Substitutions in an antibody Fv against a Kushneria FeoC-like regulator

Our target was the FeoC-like transcriptional regulator from Kushneria, possibly a single domain of it: MQSLDSLELAILTRLLNTGRHQRVYVKAIEFGVPDVEFTRAIRYLYKRGLIDAIWQEKATCRPLCRLFRRPCFDCCCGRITEHGLNVVMAG

We began with this antibody Fv, numbered sequentially along each chain: VH: QVQLVQSGAEVKKPGSSVKVSCKASGYTFTSYYISWVRQAPGQGLEYLGYIIPGDGDTNYNDKFKGRVTITADKSTSTAYMELSSLRSEDTAVYYCARWNQYLLGPNNFVWGQGTMVTVSS VL: DVVMTQSPLSLPVTLGQPASISCRSSQSEDAEYLSLFLYWFQQRPGQSPRRLIYKASKRDSGVPDRFSGSGSGTDFTLKISRVEAEDVGVYYCMQFLYGRLTFGQGTKLEIK

Predicted complex (target, then binder):
Amino acid sequence: MQSLDSLELAILTRLLNTGRHQRVYVKAIEFGVPDVEFTRAIRYLYKRGLIDAIWQEKATCRPLCRLFRRPCFDCCCGRITEHGLNVVMAG
Amino acid sequence: QVQLVQSGAEVKKPGSSVKVSCKASGYTFTSYYISWVRQAPGQGLEYLGYIIPGDGDTNYNDKFKGRVTITADKSTSTAYMELSSLRSEDTAVYYCARWNQYLLGPNNFVWGQGTMVTVSS
Amino acid sequence: DVVMTQSPLSLPVTLGQPASISCRSSQSEDAEYLSLFLYWFQQRPGQSPRRLIYKASKRDSGVPDRFSGSGSGTDFTLKISRVEAEDVGVYYCMQFLYGRLTFGQGTKLEIK
């Protein structure tokens, strides 16, 4: 029910521009955002069923504090789903 | 204020090369793509290629494959386009343009002032 | 590869009258979402191009209300409801798809 932020829309649009039937490789650096923000956005889109994606978690995004450690990643292989397409087209 | 300032006009002989610069300001250089587009006198716009300044990845129009090279220098926030083996039909105004590949929202697509390159004997 | 075809290529218009420019994409595959990647640019005499419309129908910041875009599938239209002297120039549609920018031939708008 929540609207998408600009990064989330950018990711969906990027995936759609390269075709929607195959996973494509995308990187955080393409969007000019930190790995933490990329990780958050990809996970959110995946949890909402807007993308079908795989990734490899490599390093924590907050390495110096155990209470705030969270795995992150700087790239994924993904594709937009039919639900994701419908959300982008409605926007 | 987002600005793209290009290097000055050039006159070149056939067979030589030209390298046009595009200095960006007013935004985070690595957050946007830089594309190059040219316009021959009295003609329409023609895409040459783009670069992702963050990692240096490029995409080129196949028409210019082998003759065009696009680079970026993050330390000076400057993109470059080099066209080799110049011919008279390469006479054109060359533009850089900043955009992201999602082309969403205001001020997403900003053009430089253009650089006239004249190829003549 | 993709070709963007504009019509007309030359458009003389009386001041205050409407103008209409069409653009057709040769990309029939994935046509249902081409509007997301369809743009209109204006190039005034002696100036760099500027974007007017994105997502086929959304006006960019600072673009007057008299400009509107529409279309779906492979067919798109830019309309100017009342042409003003400052609207003289060349108008381009552009499609960004599969990592490539493809421009139409341009439509030269002139005041009669």
């Amino acid at each position: 029910m929540q609207s998408l932020d600009s990064l989330e829309l950018a990711i969906l649009t990027r995936l759609l521009n390269t075709g929607r039937h195959q996973r494509v490789y995308v990187k955080a650096i393409e969007f000019g955002v930190p790995d933490v923000e990329f990780t958050r956005a990809i996970r959110y889109l995946y949890k909402r069923g807007l993308i079908d994606a795989i990734w490899q978690e490599k390093a924590t995004c907050r390495p110096l504090c155990r209470l705030f450690r969270r795995p992150c990643f700087d790239c994924c292989c993904g594709r937009i789903t039919e639900h994701g397409l419908n959300v982008v087209m409605a926007g | 204020q987002v600005q793209l300032v290009q290097s000055g006009a050039e006159v070149k002989k056939p067979g030589s090369s030209v390298k046009v610069s595009c200095k960006a300001s007013g935004y985070t250089f690595t957050s946007y793509y830089i594309s190059w587009v040219r316009q021959a006198p009295g003609q329409g716009l023609e895409y040459l290629g783009y670069i992702i300044p963050g990692d240096g990845d490029t995409n080129y129009n196949d028409k210019f494959k082998g003759r065009v090279t696009i680079t970026a220098d993050k330390s000076t926030s400057t993109a470059y386009m080099e066209l080799s083996s110049l011919r008279s039909e390469d006479t054109a105004v060359y533009y850089c343009a900043r955009w992201n590949q999602y082309l969403l929202g205001p001020n997403n697509f900003v053009w430089g002032q253009g650089t006239m390159v004249t190829v003549s004997s | 590869d993709v070709v963007m075809t504009q019509s007309p290529l030359s458009l003389p218009v009386t001041l205050g009258q409407p103008a209409s420019i069409s653009c057709r994409s040769s990309q029939s595959e994935d046509a249902e979402y081409l509007s997301l990647f369809l743009y209109w640019f204006q190039q005034r005499p002696g100036q760099s191009p500027r974007r007017l419309i994105y997502k086929a129908s959304k006006r960019d910041s600072g673009v007057p209300d008299r400009f509107s875009g529409s279309g779906s599938g492979t067919d798109f239209t830019l309309k100017i409801s009342r042409v003003e002297a400052e609207d003289v120039g060349v108008y381009y549609c552009m499609q960004f798809l599969y990592g490539r920018l493809t421009f139409g031939q341009g439509t030269k708008l002139e005041i009669k």

Nothing here was measured; every structure and every effect on binding was predicted.

The first variant carried light-chain F37L, and its predicted affinity came out far behind that of the starting design, our baseline. The phenylalanine, in CDR-L1, had rested against target T13, L16 and N17. With leucine there was no reliable picture of the complex, so we can only infer that a smaller side chain could not replace the broad ring.

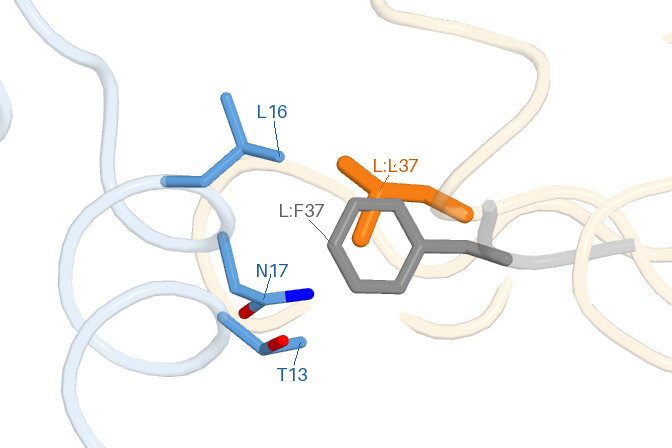
Light-chain F37L is shown with target T13, L16 and N17, the old side chain in gray, the new one in orange and the target residues in blue. Only one of the repeated predictions is pictured each time, with dashes for its possible hydrogen bonds; only those that persist from model to model count as bonds in the text.

The heavy-chain L103Y substitution seemed to help predicted binding. This CDR-H3 leucine had made no lasting contact. Tyrosine lay against target S6, L7, A10 and F31 and hydrogen-bonded to the F31 backbone, so a ring with a polar tip appeared to suit this largely nonpolar patch. Nearby, heavy-chain Y102 let go of target F31, and heavy-chain Y33 gained a hydrogen bond to the backbone of target E30. This variant became the baseline.

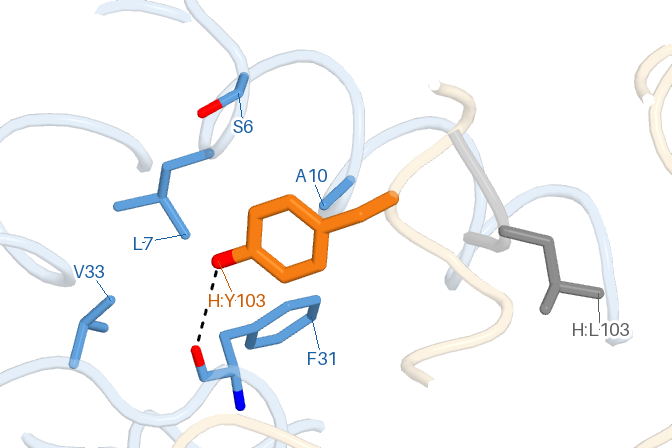
Heavy-chain L103Y is shown with target S6, L7, A10, F31 and V33, the old binder overlaid on the new pose.

What light-chain F37S did to predicted binding was weaken it greatly. In this baseline the ring covered target T13 and N17, and with serine the binder could not be placed with confidence. Both a smaller hydrophobic residue and a small polar one had now fallen short, suggesting that the aromatic surface mattered. Phenylalanine stayed.

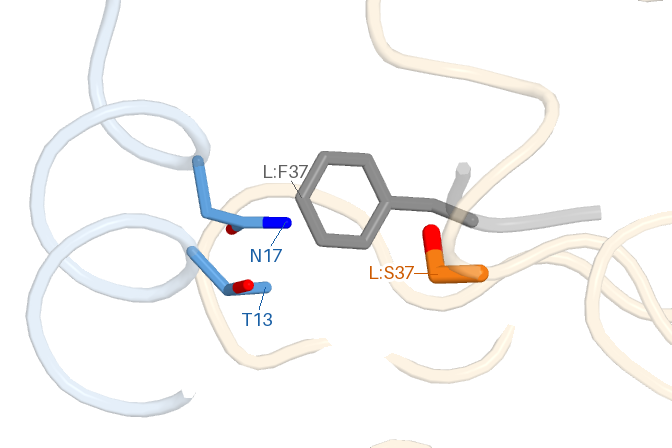
Light-chain F37S is shown with target T13 and N17, the variant overlaid on the earlier design's pose.

The computed effect of light-chain Y98K on binding was an improvement. The CDR-L3 tyrosine had leaned on target N17 and made two hydrogen bonds to it through its own backbone. Lysine kept both bonds and gave up the packing. The ring was apparently dispensable, although the contacts did not explain why lysine was better. The substitution was carried forward.

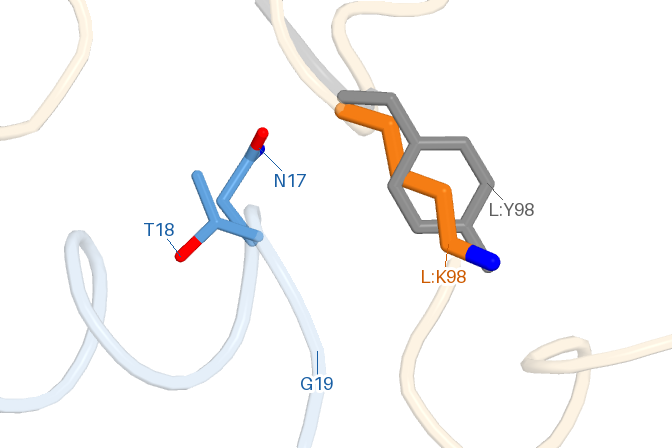
Light-chain Y98K is shown with target N17, T18 and G19.

We could think of heavy-chain Y102H as a downgrade to predicted binding. Tyrosine had stretched along a target helix, over A10, T13, R14 and N17, with a backbone hydrogen bond to T13. Histidine kept target A10 and R14 but traded T13 and N17 for E30 and F31, while heavy-chain Y103 lost target S6. The smaller ring probably covered the helix less well, and the baseline stood.

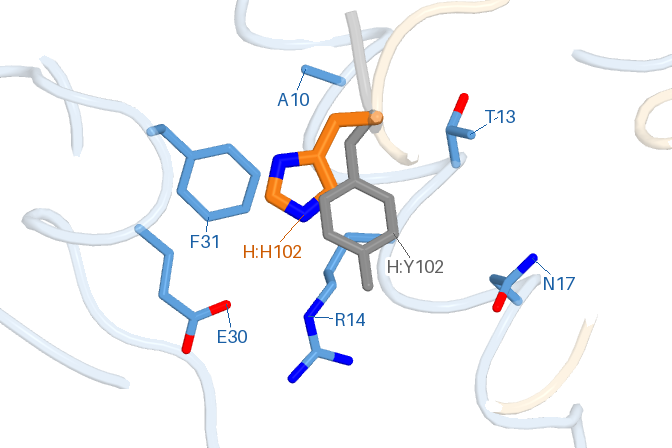
Heavy-chain Y102H is shown with target A10, T13, R14, N17, E30 and F31.

When the binder took on heavy-chain G54M and L104S together, its engagement with the target was predicted to be impaired. In CDR-H2, methionine settled against target I29, which glycine had only grazed. In CDR-H3, serine lost the leucine's contact with target T13. Heavy-chain Y102 left target N17, hydrogen-bonded to R14 and E30 and pressed against E30, which heavy-chain I52 no longer touched. Either substitution could have been responsible, and neither was kept.

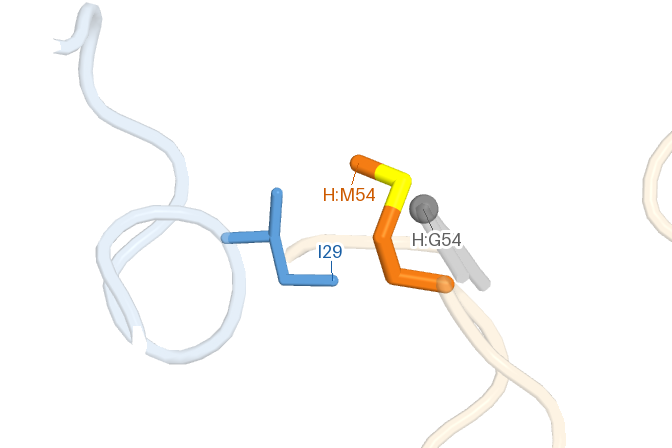
Heavy-chain G54M is shown with target I29.

The predicted affinity of the light-chain F96Y variant came out behind the baseline. Both residues sat against target N17 and hydrogen-bonded to it through the CDR-L3 backbone. The added hydroxyl found no partner on the target, but the contacts gave no clear reason for the drop. The variant was set aside.

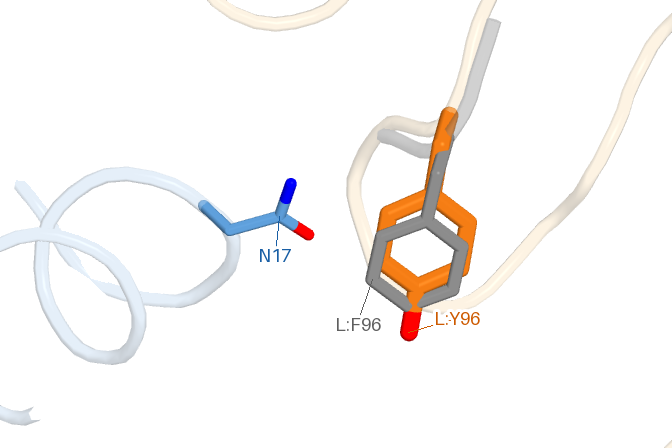
Light-chain F96Y is shown with target N17.

Next door, the light-chain L97T substitution seemed to hurt modelled binding badly. Leucine had packed against target N17, whereas threonine hardly reached it. Light-chain K98 also lost its hydrogen bond to the N17 backbone, and heavy-chain I52 came away from target E30. The longer, nonpolar leucine may have helped position the loop for its backbone bonds, and it was retained.

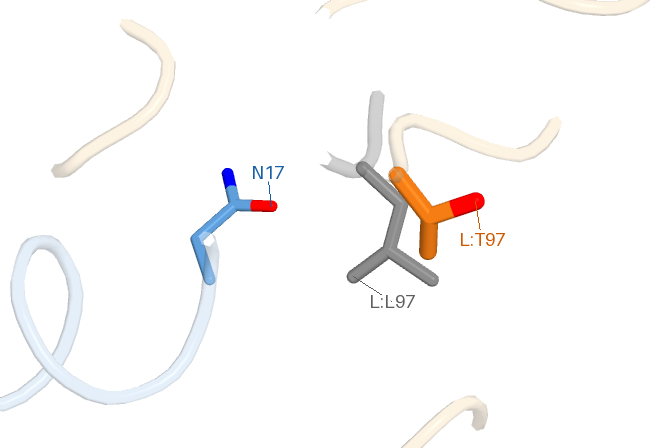
Light-chain L97T is shown with target N17.

What heavy-chain G54A and light-chain L101A together did to predicted binding was strengthen it. The new methyl group at heavy-chain 54 turned a glancing touch on target I29 into hydrophobic packing. Light-chain 101, in CDR-L3, had no persistent target contact as either leucine or alanine, though it could have acted through the loop's shape. Neither substitution was tried alone, so the credit belonged to the pair, and both entered the baseline.

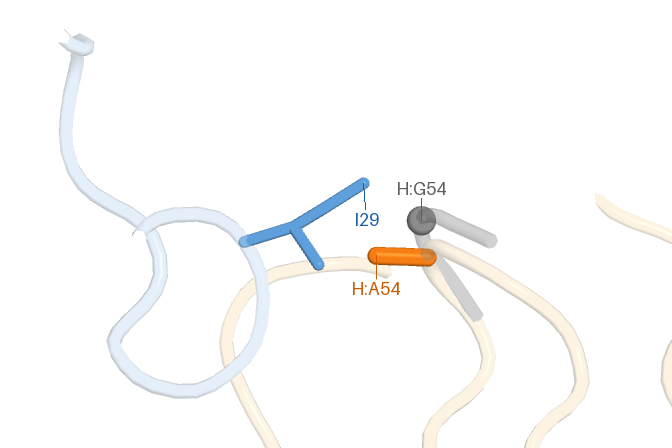
Heavy-chain G54A is shown with target I29.

The computed effect of light-chain K98T on binding was a large reduction. Both backbone hydrogen bonds to target N17 survived, so the contacts did not account for it. Unlike tyrosine and lysine, threonine branches right next to the backbone, which may have suited this loop poorly. Lysine stayed.

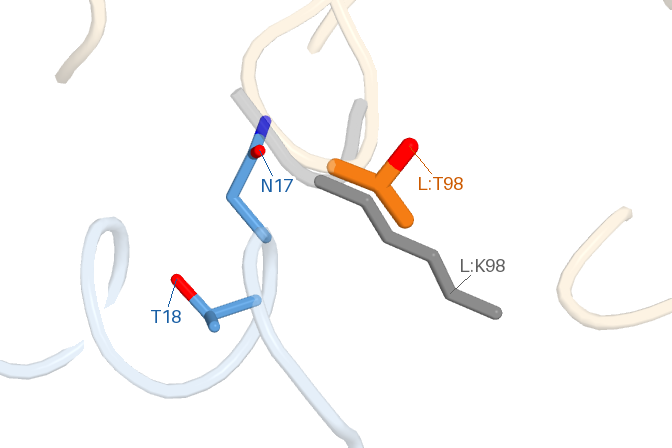
Light-chain K98T is shown with target N17 and T18.

We could think of heavy-chain L104F as a steep downgrade to predicted binding. Phenylalanine met target T13 just as leucine had, but neighboring heavy-chain Y103 lost its contact with target L7. Perhaps the bulkier ring disturbed CDR-H3 while reaching nothing new. The baseline kept its leucine.

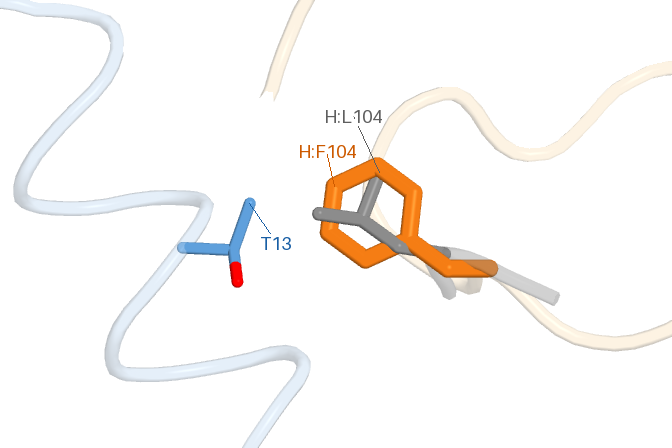
Heavy-chain L104F is shown with target T13.

When the binder took on light-chain F96Y again, now with the two alanines in place, its engagement was predicted to be roughly preserved. As before, the packing and the backbone hydrogen bond to target N17 were unchanged. The hydroxyl had offered no advantage in either background, and phenylalanine remained.

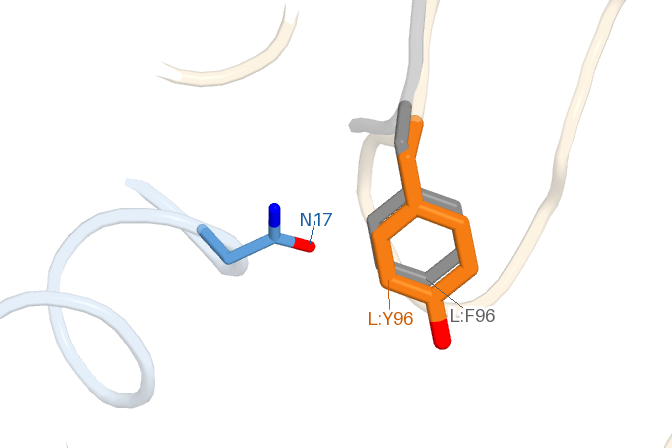
Light-chain F96Y is shown beside target N17.

Heavy-chain Y102H was also repeated on this baseline, and its predicted affinity came out behind. Where tyrosine had spanned target A10, T13, R14 and N17, histidine held only R14. Heavy-chain Y103 lost both its packing and its hydrogen bond at target F31, and light-chain Y33 lost target M89. The details differed from the earlier histidine variant, but both covered less of the helix and unsettled the adjacent tyrosine. Histidine was again left out.

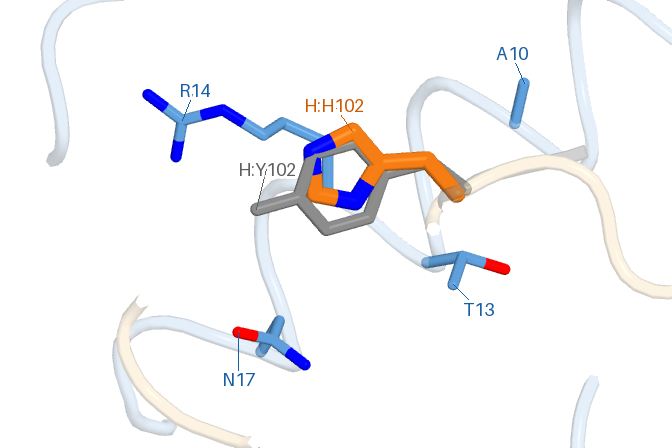
Heavy-chain Y102H is shown with target A10, T13, R14 and N17.

At the same position, the heavy-chain Y102S substitution seemed to hurt predicted binding severely. All that remained of the tyrosine's reach along the helix was a faint touch on target A10. Heavy-chain Y103 lost target S6, L7 and its hydrogen bond to F31, and light-chain E32 came close to target E82, another negative charge. Taken with the histidine results, this suggested that the large ring both covered the helix and braced its neighbor. Tyrosine stayed.

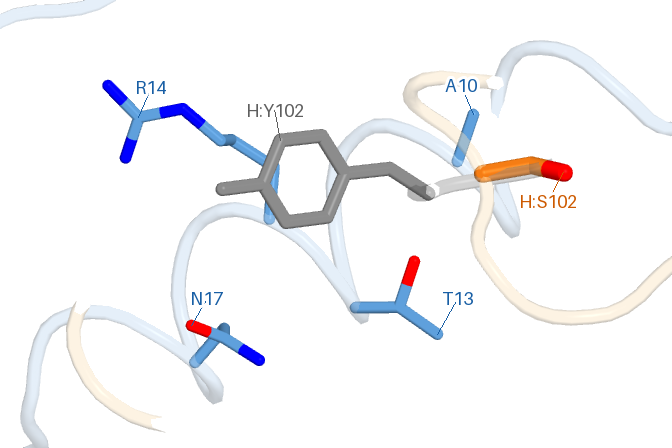
Heavy-chain Y102S is shown with target A10, T13, R14 and N17.

What heavy-chain A54Y did to modelled binding was weaken it. Alanine and tyrosine both rested on target I29, so the extra bulk brought no new partner. Methionine had also reached I29 in a variant that fell behind, though alongside another substitution. A small side chain was probably enough here, and alanine was kept.

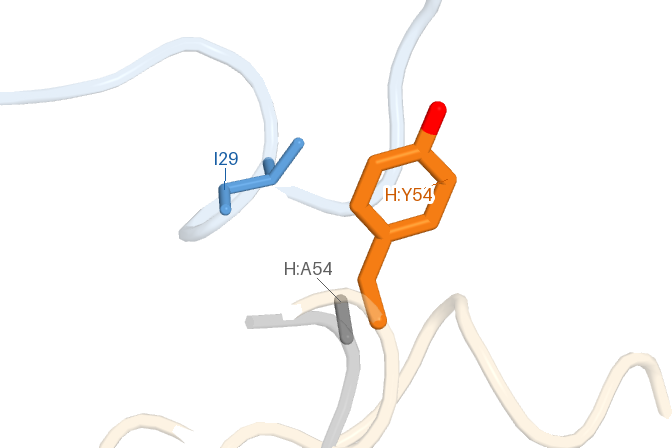
Heavy-chain A54Y is shown with target I29.

The computed effect of light-chain L36R on binding was a large reduction. This CDR-L1 leucine had nestled against target V88 and M89. Arginine still touched M89 but exchanged the V88 packing for a hydrogen bond to that residue's backbone. One bond presumably could not repay the cost of bringing a charge onto a hydrophobic patch, and the baseline stood.

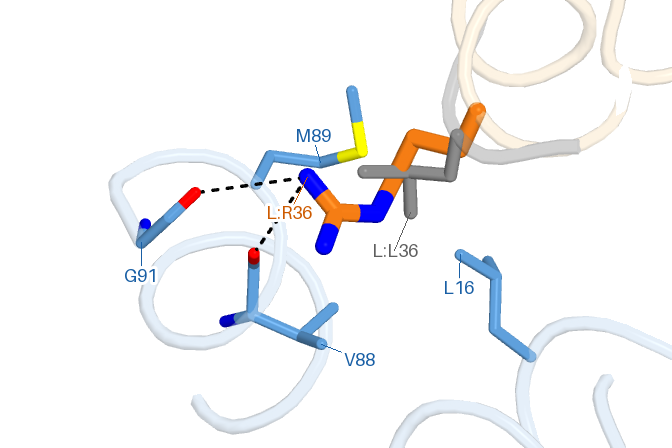
Light-chain L36R is shown with target L16, V88, M89 and G91.

The best design overall therefore carried heavy-chain G54A and L103Y with light-chain Y98K and L101A: VH: QVQLVQSGAEVKKPGSSVKVSCKASGYTFTSYYISWVRQAPGQGLEYLGYIIPADGDTNYNDKFKGRVTITADKSTSTAYMELSSLRSEDTAVYYCARWNQYYLGPNNFVWGQGTMVTVSS VL: DVVMTQSPLSLPVTLGQPASISCRSSQSEDAEYLSLFLYWFQQRPGQSPRRLIYKASKRDSGVPDRFSGSGSGTDFTLKISRVEAEDVGVYYCMQFLKGRATFGQGTKLEIK

It was predicted to bind far better than the starting design, with moderate confidence in the modelled interface.

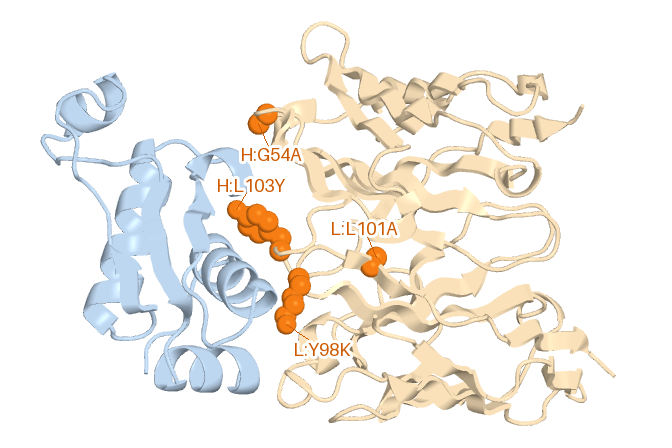
The whole final complex is shown with the target in pale blue, the binder in pale orange and the side chains that differ from the start as orange spheres.

So what did this target want from a binder? On the heavy chain, the predictions favored two adjacent tyrosines: Y102 along the target helix from A10 to N17, and Y103 against target S6, L7, A10 and F31. They favored leucine at heavy-chain 104, over target T13, and a small alanine at heavy-chain 54, against target I29, which came paired with alanine at light-chain 101. Heavy-chain D55 and D57 formed salt bridges with target K27 in both the starting and final designs, although neither was varied.

On the light chain, the predictions favored an aromatic F37 over target T13 and N17, and a hydrophobic L36 on target V88 and M89. Target N17 was the hub for CDR-L3, taking backbone hydrogen bonds from light-chain F96, K98 and G99, with L97 packed alongside. Lysine did best of the residues tried at light-chain 98.

The things to avoid, by these predictions, were smaller side chains at light-chain 37 or heavy-chain 102, threonine at light-chain 97 or 98, arginine at light-chain 36, and bulky rings at heavy-chain 54 or 104.